The target is ribosome-binding factor A from Negativicutes, a bacterial protein that assists maturation of the small ribosomal subunit. The binder is a helical miniprotein of 72 residues. All structures and outcomes described here are computed predictions, and none has been tested experimentally.

Target sequence: MSKLRAEKLQALIKQELSNMLLREVKDPRVKFVTITGVEVTNELSYAKIYVSLYGSEKQQEEAWKGLQSCLGYFRTEIAKRIKLRMAPHLSFHKDTSMEYSAHIESILKEIKEKEDHHE

Starting binder sequence: SRRRRRRRLVRRLRRLAKKYSPGERKLIEKLLSRLEGARSPETVEFIMKSIKQSAPKFPFMMDLAAAIDEMQ

The two are predicted to dock like this:
Amino acid sequence: MSKLRAEKLQALIKQELSNMLLREVKDPRVKFVTITGVEVTNELSYAKIYVSLYGSEKQQEEAWKGLQSCLGYFRTEIAKRIKLRMAPHLSFHKDTSMEYSAHIESILKEIKEKEDHHE
Amino acid sequence: SRRRRRRRLVRRLRRLAKKYSPGERKLIEKLLSRLEGARSPETVEFIMKSIKQSAPKFPFMMDLAAAIDEMQ
Repeated sequence: MSKLRAEKLQALIKQELSNMLLREVKDPRVKFVTITGVEVTNELSYAKIYVSLYGSEKQQEEAWKGLQSCLGYFRTEIAKRIKLRMAPHLSFHKDTSMEYSAHIESILKEIKEKEDHHE
Repeated sequence: SRRRRRRRLVRRLRRLAKKYSPGERKLIEKLLSRLEGARSPETVEFIMKSIKQSAPKFPFMMDLAAAIDEMQ
């Protein structure tokens, strides 16, 4: 029961934050940011916002700082848009899975080759 | 037994992986499934070595590497 409610909230937060990042954030550092996931606690008190950052290392660092500066704004807007009496505290977390995916696939390929050599 | 120790290692690594992003967990799970199902000691050693060698490049692999060292 509470898991289903958390999943609905996660989807709503992801949708509203993605819209705000695309259309409304005025901080010029916040560019090339994609929300890849949202996880809330079972008590609905905290929401982890997973993001992929694009661009140069410096652009990514600037985007990261911009996202941190907007946390209060995002929390207030989430409460209004989803009509929550108490919005969860938000925290951003980097998602590096795209960078790691090619490396993992290379390892998996090598494992298959090692197993073939055991014939 | 060796297979029983490997199952315990994989369970620990799965619990540890839960603190990472959904995308990162998915990739880690691919490796852990191969570790759990590996048929030879050589494949097991290769996977463990690969996790440990990945640690400098991918910080979340550092936690996995430390867990491997602790259980060996």

The site lies mainly along the target's C-terminal helix, where Y100, I104, I107, L108 and I111 form a nonpolar stripe bordered by charged residues. Beside it are loop residue D95 and a sheet bearing the target's E39 and Y50. Edits always refer to the binder, and residues numbered above 72 always belong to the target. Each round is compared with the reference, the best design so far.

## Round 1: R34I and F46L

R34I with F46L is expected to reduce affinity. In the reference, R34 lies against I111 and pairs with E115, while F46 covers E110, I111 and K114. The edits remove a charge and an aromatic ring from the same patch, and the binder can no longer be placed reliably.

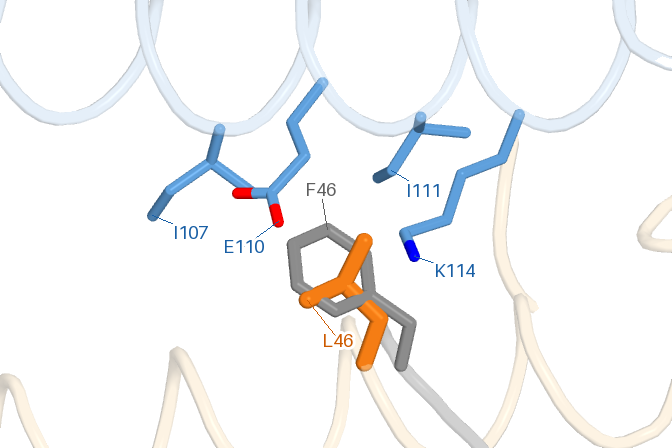
F46L near target I107, E110, I111 and K114, with the old side chain gray, the new one orange and target residues blue. The close-ups each come from a single predicted structure, whose polar contacts are dashed; the text goes by what most predictions agree on, which may be fewer bonds.

## Round 2: Y20R and F46A

With Y20R and F46A, predicted binding is reduced. Loop residue Y20 only grazes target Y50, so the lost bulk of F46 is a plausible cause, although the docking is too uncertain to confirm this.

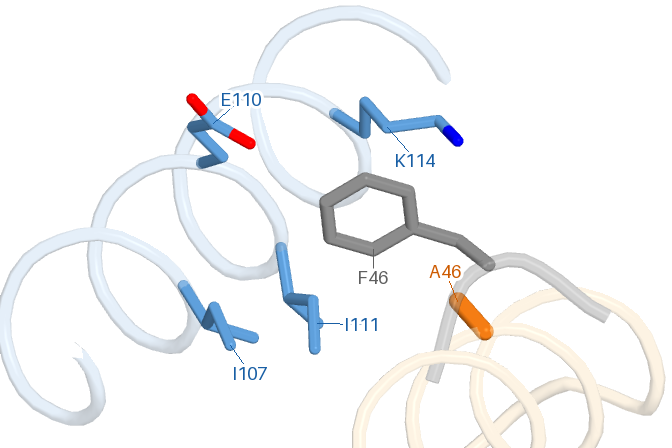
F46A beside target I107, E110, I111 and K114.

## Round 3: S21P and F46P

S21P and F46P leave predicted binding essentially unchanged, and neither is kept. P21 still rests on target Y50 and D95 but lacks serine's hydrogen bond to D95, and P46 makes no lasting contact. New contacts, from the binder's G23 backbone to D95 and from its T43 to E115, may compensate. The ring at 46 is apparently dispensable in this combination.

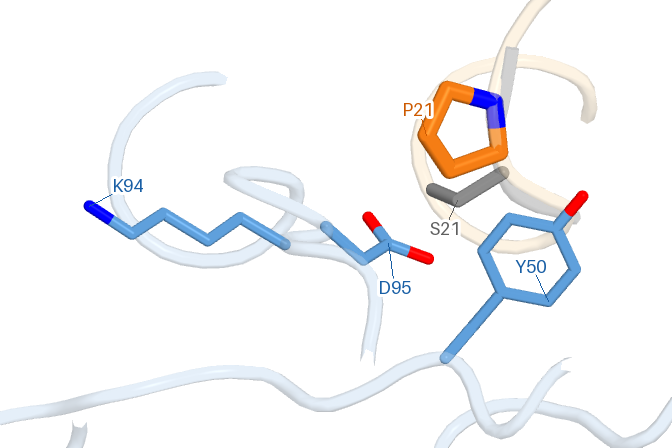
S21P beside target Y50, K94 and D95.

## Round 4: M48F and A55R

M48F with A55R is predicted to be harmless, and the reference stands. Both positions lie in the binder's third helix, and neither engages the target steadily before or after. Elsewhere, binder M61 gains contact with I104 while L31 loses I104 and I107.

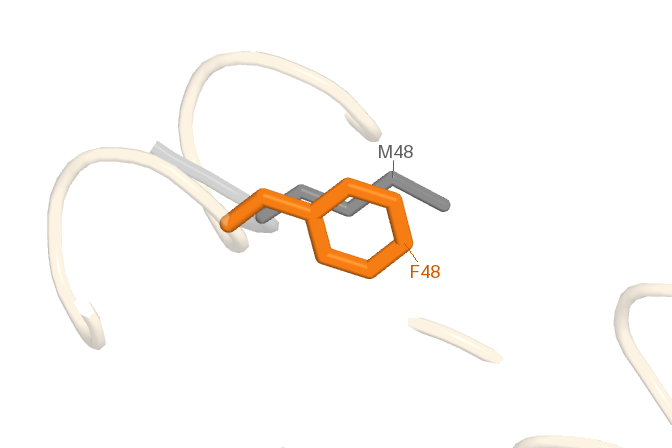
M48F, with no target residue near enough to draw.

## Round 5: L27I and L31V

The modelled interface deteriorates with L27I and L31V, leaving no dependable binding mode. From the second helix, L27 normally reaches S97, Y100, S101 and I104, and L31 reaches I104 and I107. Both replacements branch close to the backbone, which may suit the helix and the nonpolar stripe less well.

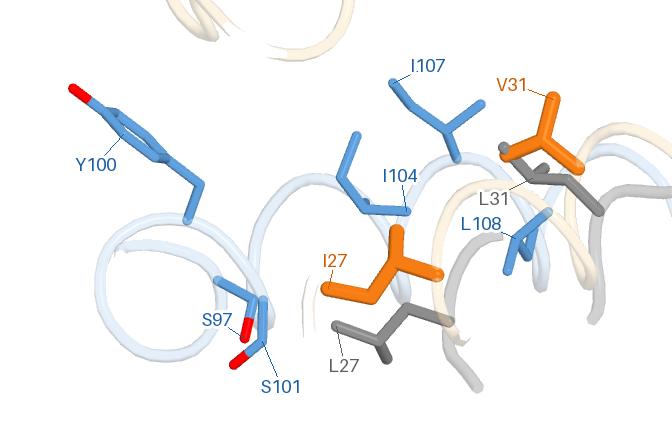
L27I and L31V facing target S97, Y100, S101, I104, I107 and L108.

## Round 6: K30H and F58R

K30H and F58R weaken the modelled interaction. K30 forms a salt bridge with E105 and lies across L108, a dual role that the shorter, mostly neutral histidine is unlikely to fill. Arginine also introduces charge where loop residue F58 meets Y100 and H103. With the placement now uncertain, either edit could be responsible.

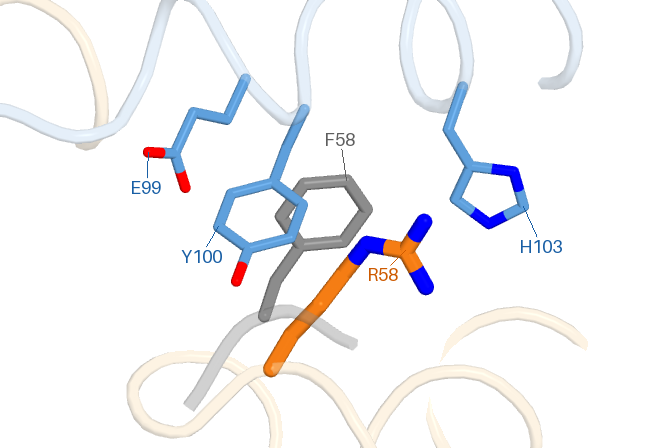
F58R near target E99, Y100 and H103.

## Round 7: E24D and F46K

The pair E24D and F46K is predicted to be harmful, and no convincing complex emerges. E24 hydrogen-bonds to T96 but sits close to the similarly charged D95. Aspartate keeps that charge with less reach, while lysine at 46 could bring a positive charge near K114.

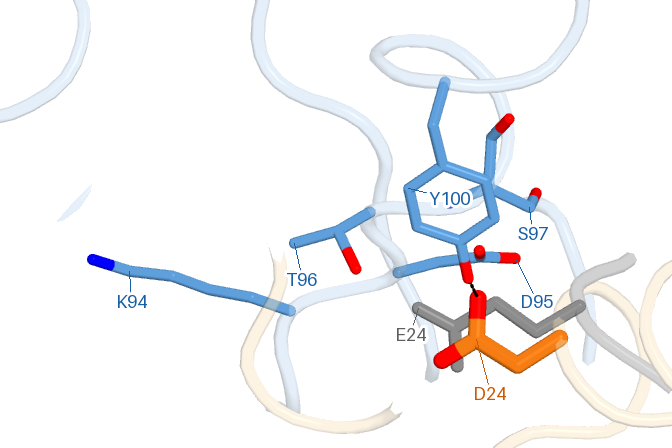
E24D beside target K94, D95, T96, S97 and Y100.

## Round 8: A38F and F60K

Predicted binding is reduced by A38F and F60K. The first adds bulk to a loop that only brushes E115, and the second replaces a ring lying on Y100 with a flexible charge. The binder's position becomes too uncertain to separate their effects.

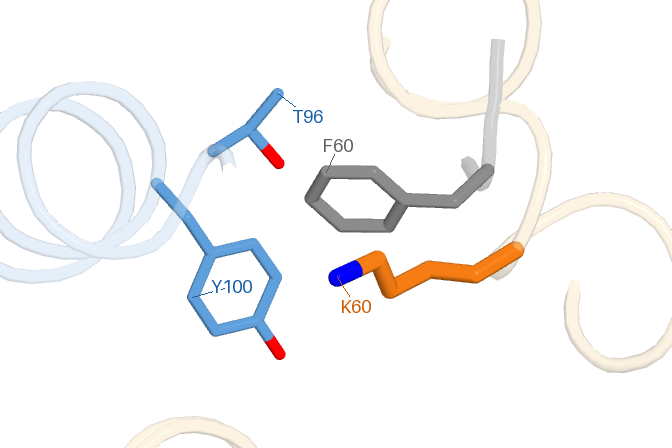
F60K near target T96 and Y100.

## Round 9: R25N and S50V

R25N with S50V is expected to reduce affinity, and the docking is unresolved. Asparagine cannot reproduce the salt bridge from R25 to target E39. Valine might suit I107 chemically, but could crowd the space that binder S50 occupies against it.

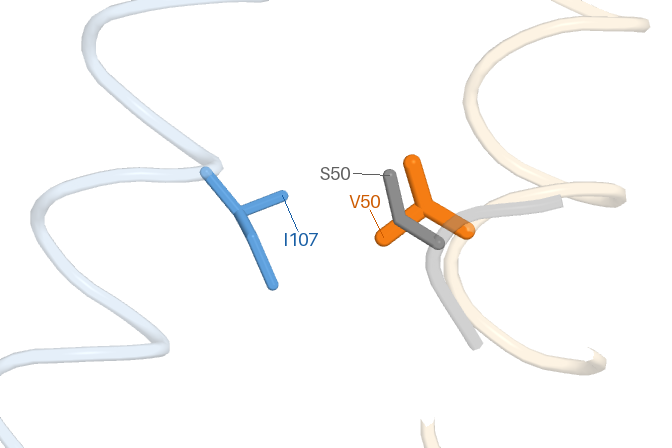
S50V beside target I107.

## Round 10: L31M and R34F

The modelled interaction gets weaker with L31M and R34F, and the binder finds no well-defined position. Methionine offers I104 and I107 a more flexible partner than leucine, and phenylalanine cannot pair with E115. As in round 1, a loss accompanies a nonpolar residue at 34, though neither round isolates it.

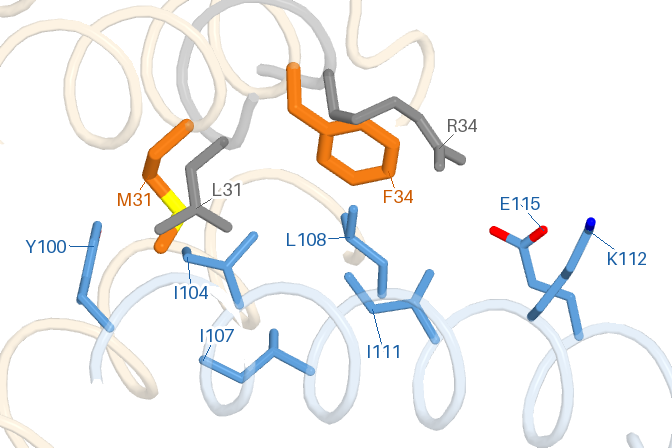
L31M and R34F along target Y100, I104, I107, L108, I111, K112 and E115.

## Round 11: T43V and F58D

With T43V and F58D, the modelled interface deteriorates. T43, in the third helix, has only marginal contact with I111 and E115. The more drastic edit puts an acid against Y100 and near E99, which may explain why no reliable arrangement is found.

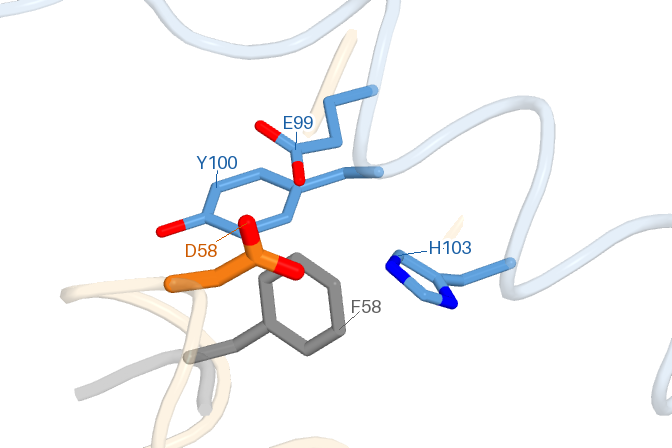
F58D near target E99, Y100 and H103.

## Round 12: F58A

F58A is expected to enhance affinity greatly and becomes the reference. Alanine keeps contact with Y100 but gives up H103. At the far end of the site, binder R34 hydrogen-bonds to the L108 backbone, and binder R39 and T43 engage E115. Removing the ring may let the binder settle better along the helix. Together with rounds 6 and 11, this suggests that position 58 suits a small, uncharged residue.

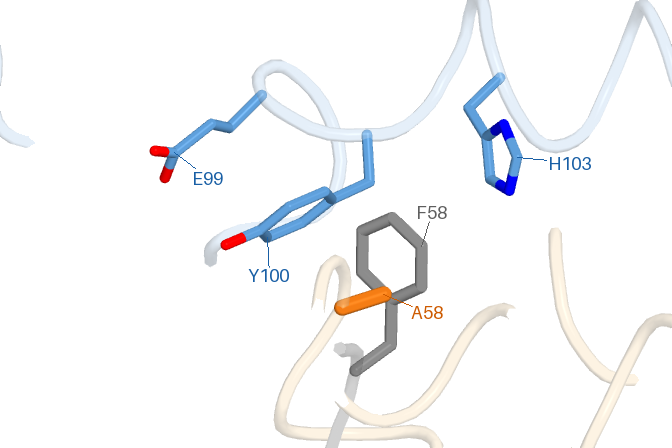
F58A near target E99, Y100 and H103.

## Round 13: G23Y and E24A

G23Y and E24A improve predicted binding, and both enter the reference. Where glycine hardly reaches the target, Y23 lies against S97, M98 and S101 and hydrogen-bonds to S101. A24 gives up the hydrogen bonds to T96 but removes the negative charge beside D95. Added packing and relieved repulsion may both contribute.

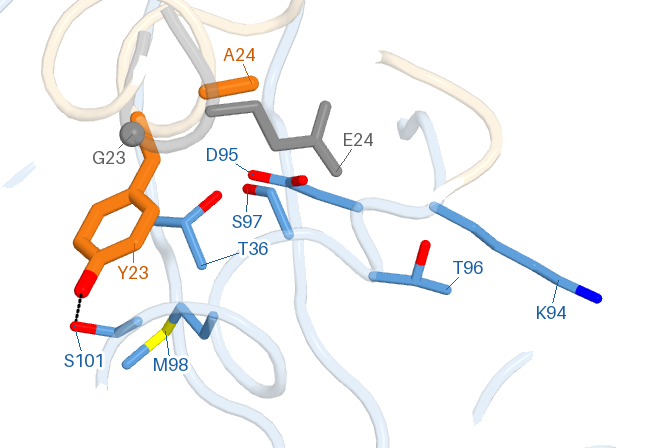
G23Y and E24A beside target T36, D95, T96, S97, M98 and S101.

## Round 14: F46E

F46E is predicted to be harmful. Glutamate forms a salt bridge with K114, but the ring's packing on E110, I111 and K114 disappears, and binder L31 loses I107. An exposed ion pair seems a poor substitute for that coverage in this reference.

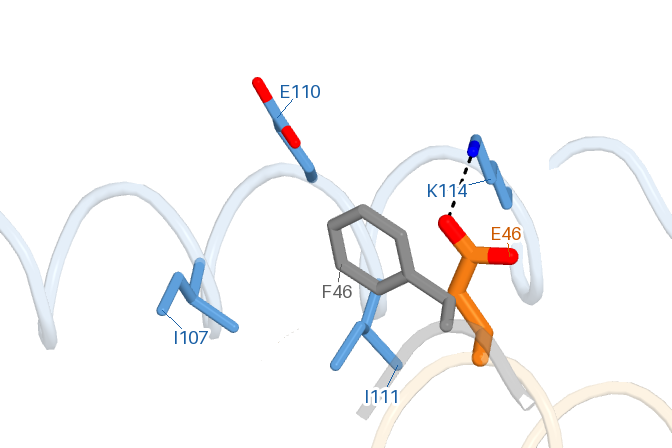
F46E beside target I107, E110, I111 and K114.

## Round 15: K30R and F60A

K30R and F60A make the modelled interaction weaker. R30 preserves lysine's contacts with E105 and L108, whereas A60 leaves S97 and scarcely reaches Y100. Hydrogen bonds from binder Y23 to S101 and from the K57 backbone to Y100 also vanish. The missing ring is the likelier cause, consistent with round 8.

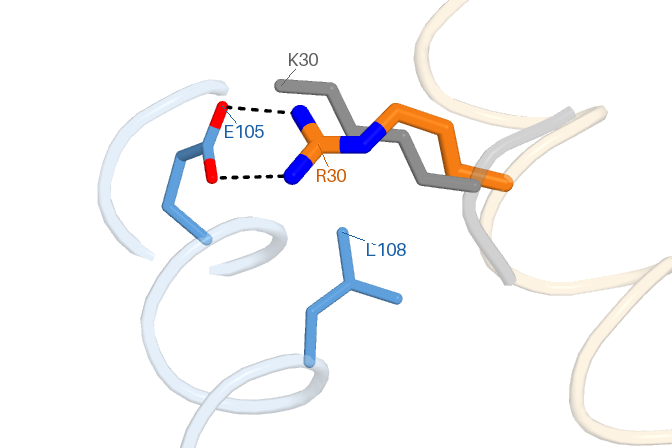
K30R beside target E105 and L108.

## Round 16: T43V and M48V

The modelled interface improves with T43V and M48V, and both are carried forward. V43 rests against E115, which threonine only skims in the reference. Position 48 has no steady target contact with either side chain, so any contribution is presumably indirect. The result also points to F58D as the likelier liability in round 11.

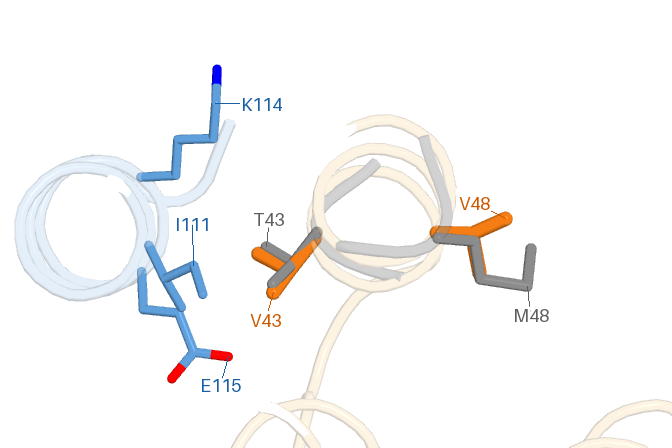
T43V and M48V, with target I111, K114 and E115.

## Round 17: R34K

R34K leaves predicted binding about the same and is not adopted. Lysine keeps the contact with I111 and forms a salt bridge with E115 that arginine no longer makes in this reference. Either long, basic side chain appears adequate.

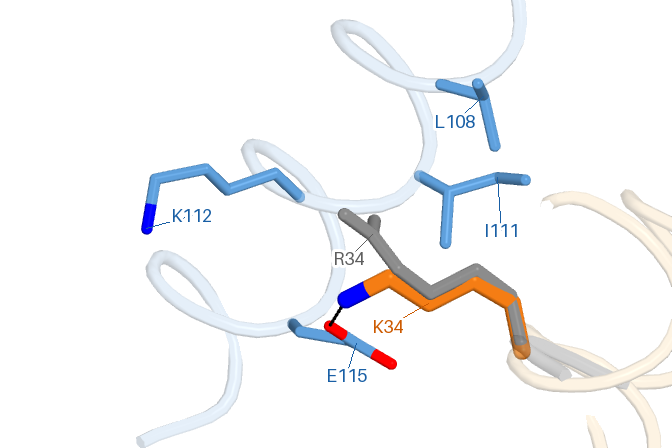
R34K near target L108, I111, K112 and E115.

## Round 18: R34K and A55R

R34K with A55R is expected to reduce affinity sharply. K34 behaves as in round 17, which implicates A55R. The new arginine just reaches H103, and binder P59 loses contact with Y100. These small shifts do not explain so large a loss, and since A55R is tolerated in round 4, its effect probably depends on the surrounding sequence.

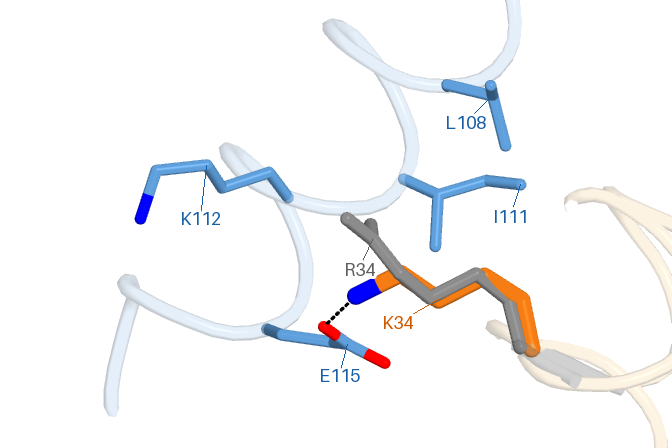
R34K beside target L108, I111, K112 and E115.

## The final design

The best design is that of round 16, which carries G23Y, E24A, T43V, M48V and F58A. Its interface is modelled with confidence, and its predicted binding is far better than that of the starting design.

Final binder sequence: SRRRRRRRLVRRLRRLAKKYSPYARKLIEKLLSRLEGARSPEVVEFIVKSIKQSAPKAPFMMDLAAAIDEMQ

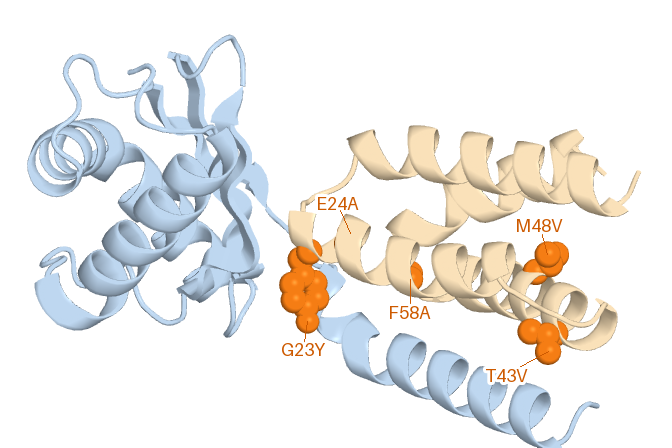
The final complex, with the target pale blue, the binder pale orange and side chains that differ from the start as orange spheres.

## What the target asks of a binder

The predictions favor nonpolar coverage of the target's helix, with binder L27 and L31 on I104, L31 and a small residue at 50 on I107, and F46 and I47 on I111. Around Y100, they favor a small, uncharged residue at 58 and an aromatic ring at 60. Tyrosine at 23 with alanine at 24 suits the region around S97 and S101, and valine at 43, tested with valine at 48, suits the end near E115.

At the edges, the preferred design keeps basic residues at binder positions 25 and 30 for target E39 and E105, a long basic side chain at 34 over I111, and serines at 21 and 54 bonding to D95 and H103. The predictions argue against bulk or charge at 58, arginine at 55 in the final context, and trading the ring at 46 for a salt bridge. More tentatively, because the evidence comes from paired edits, they also disfavor an acid at 24, nonpolar residues at 34 and replacement of the leucines at 27 and 31.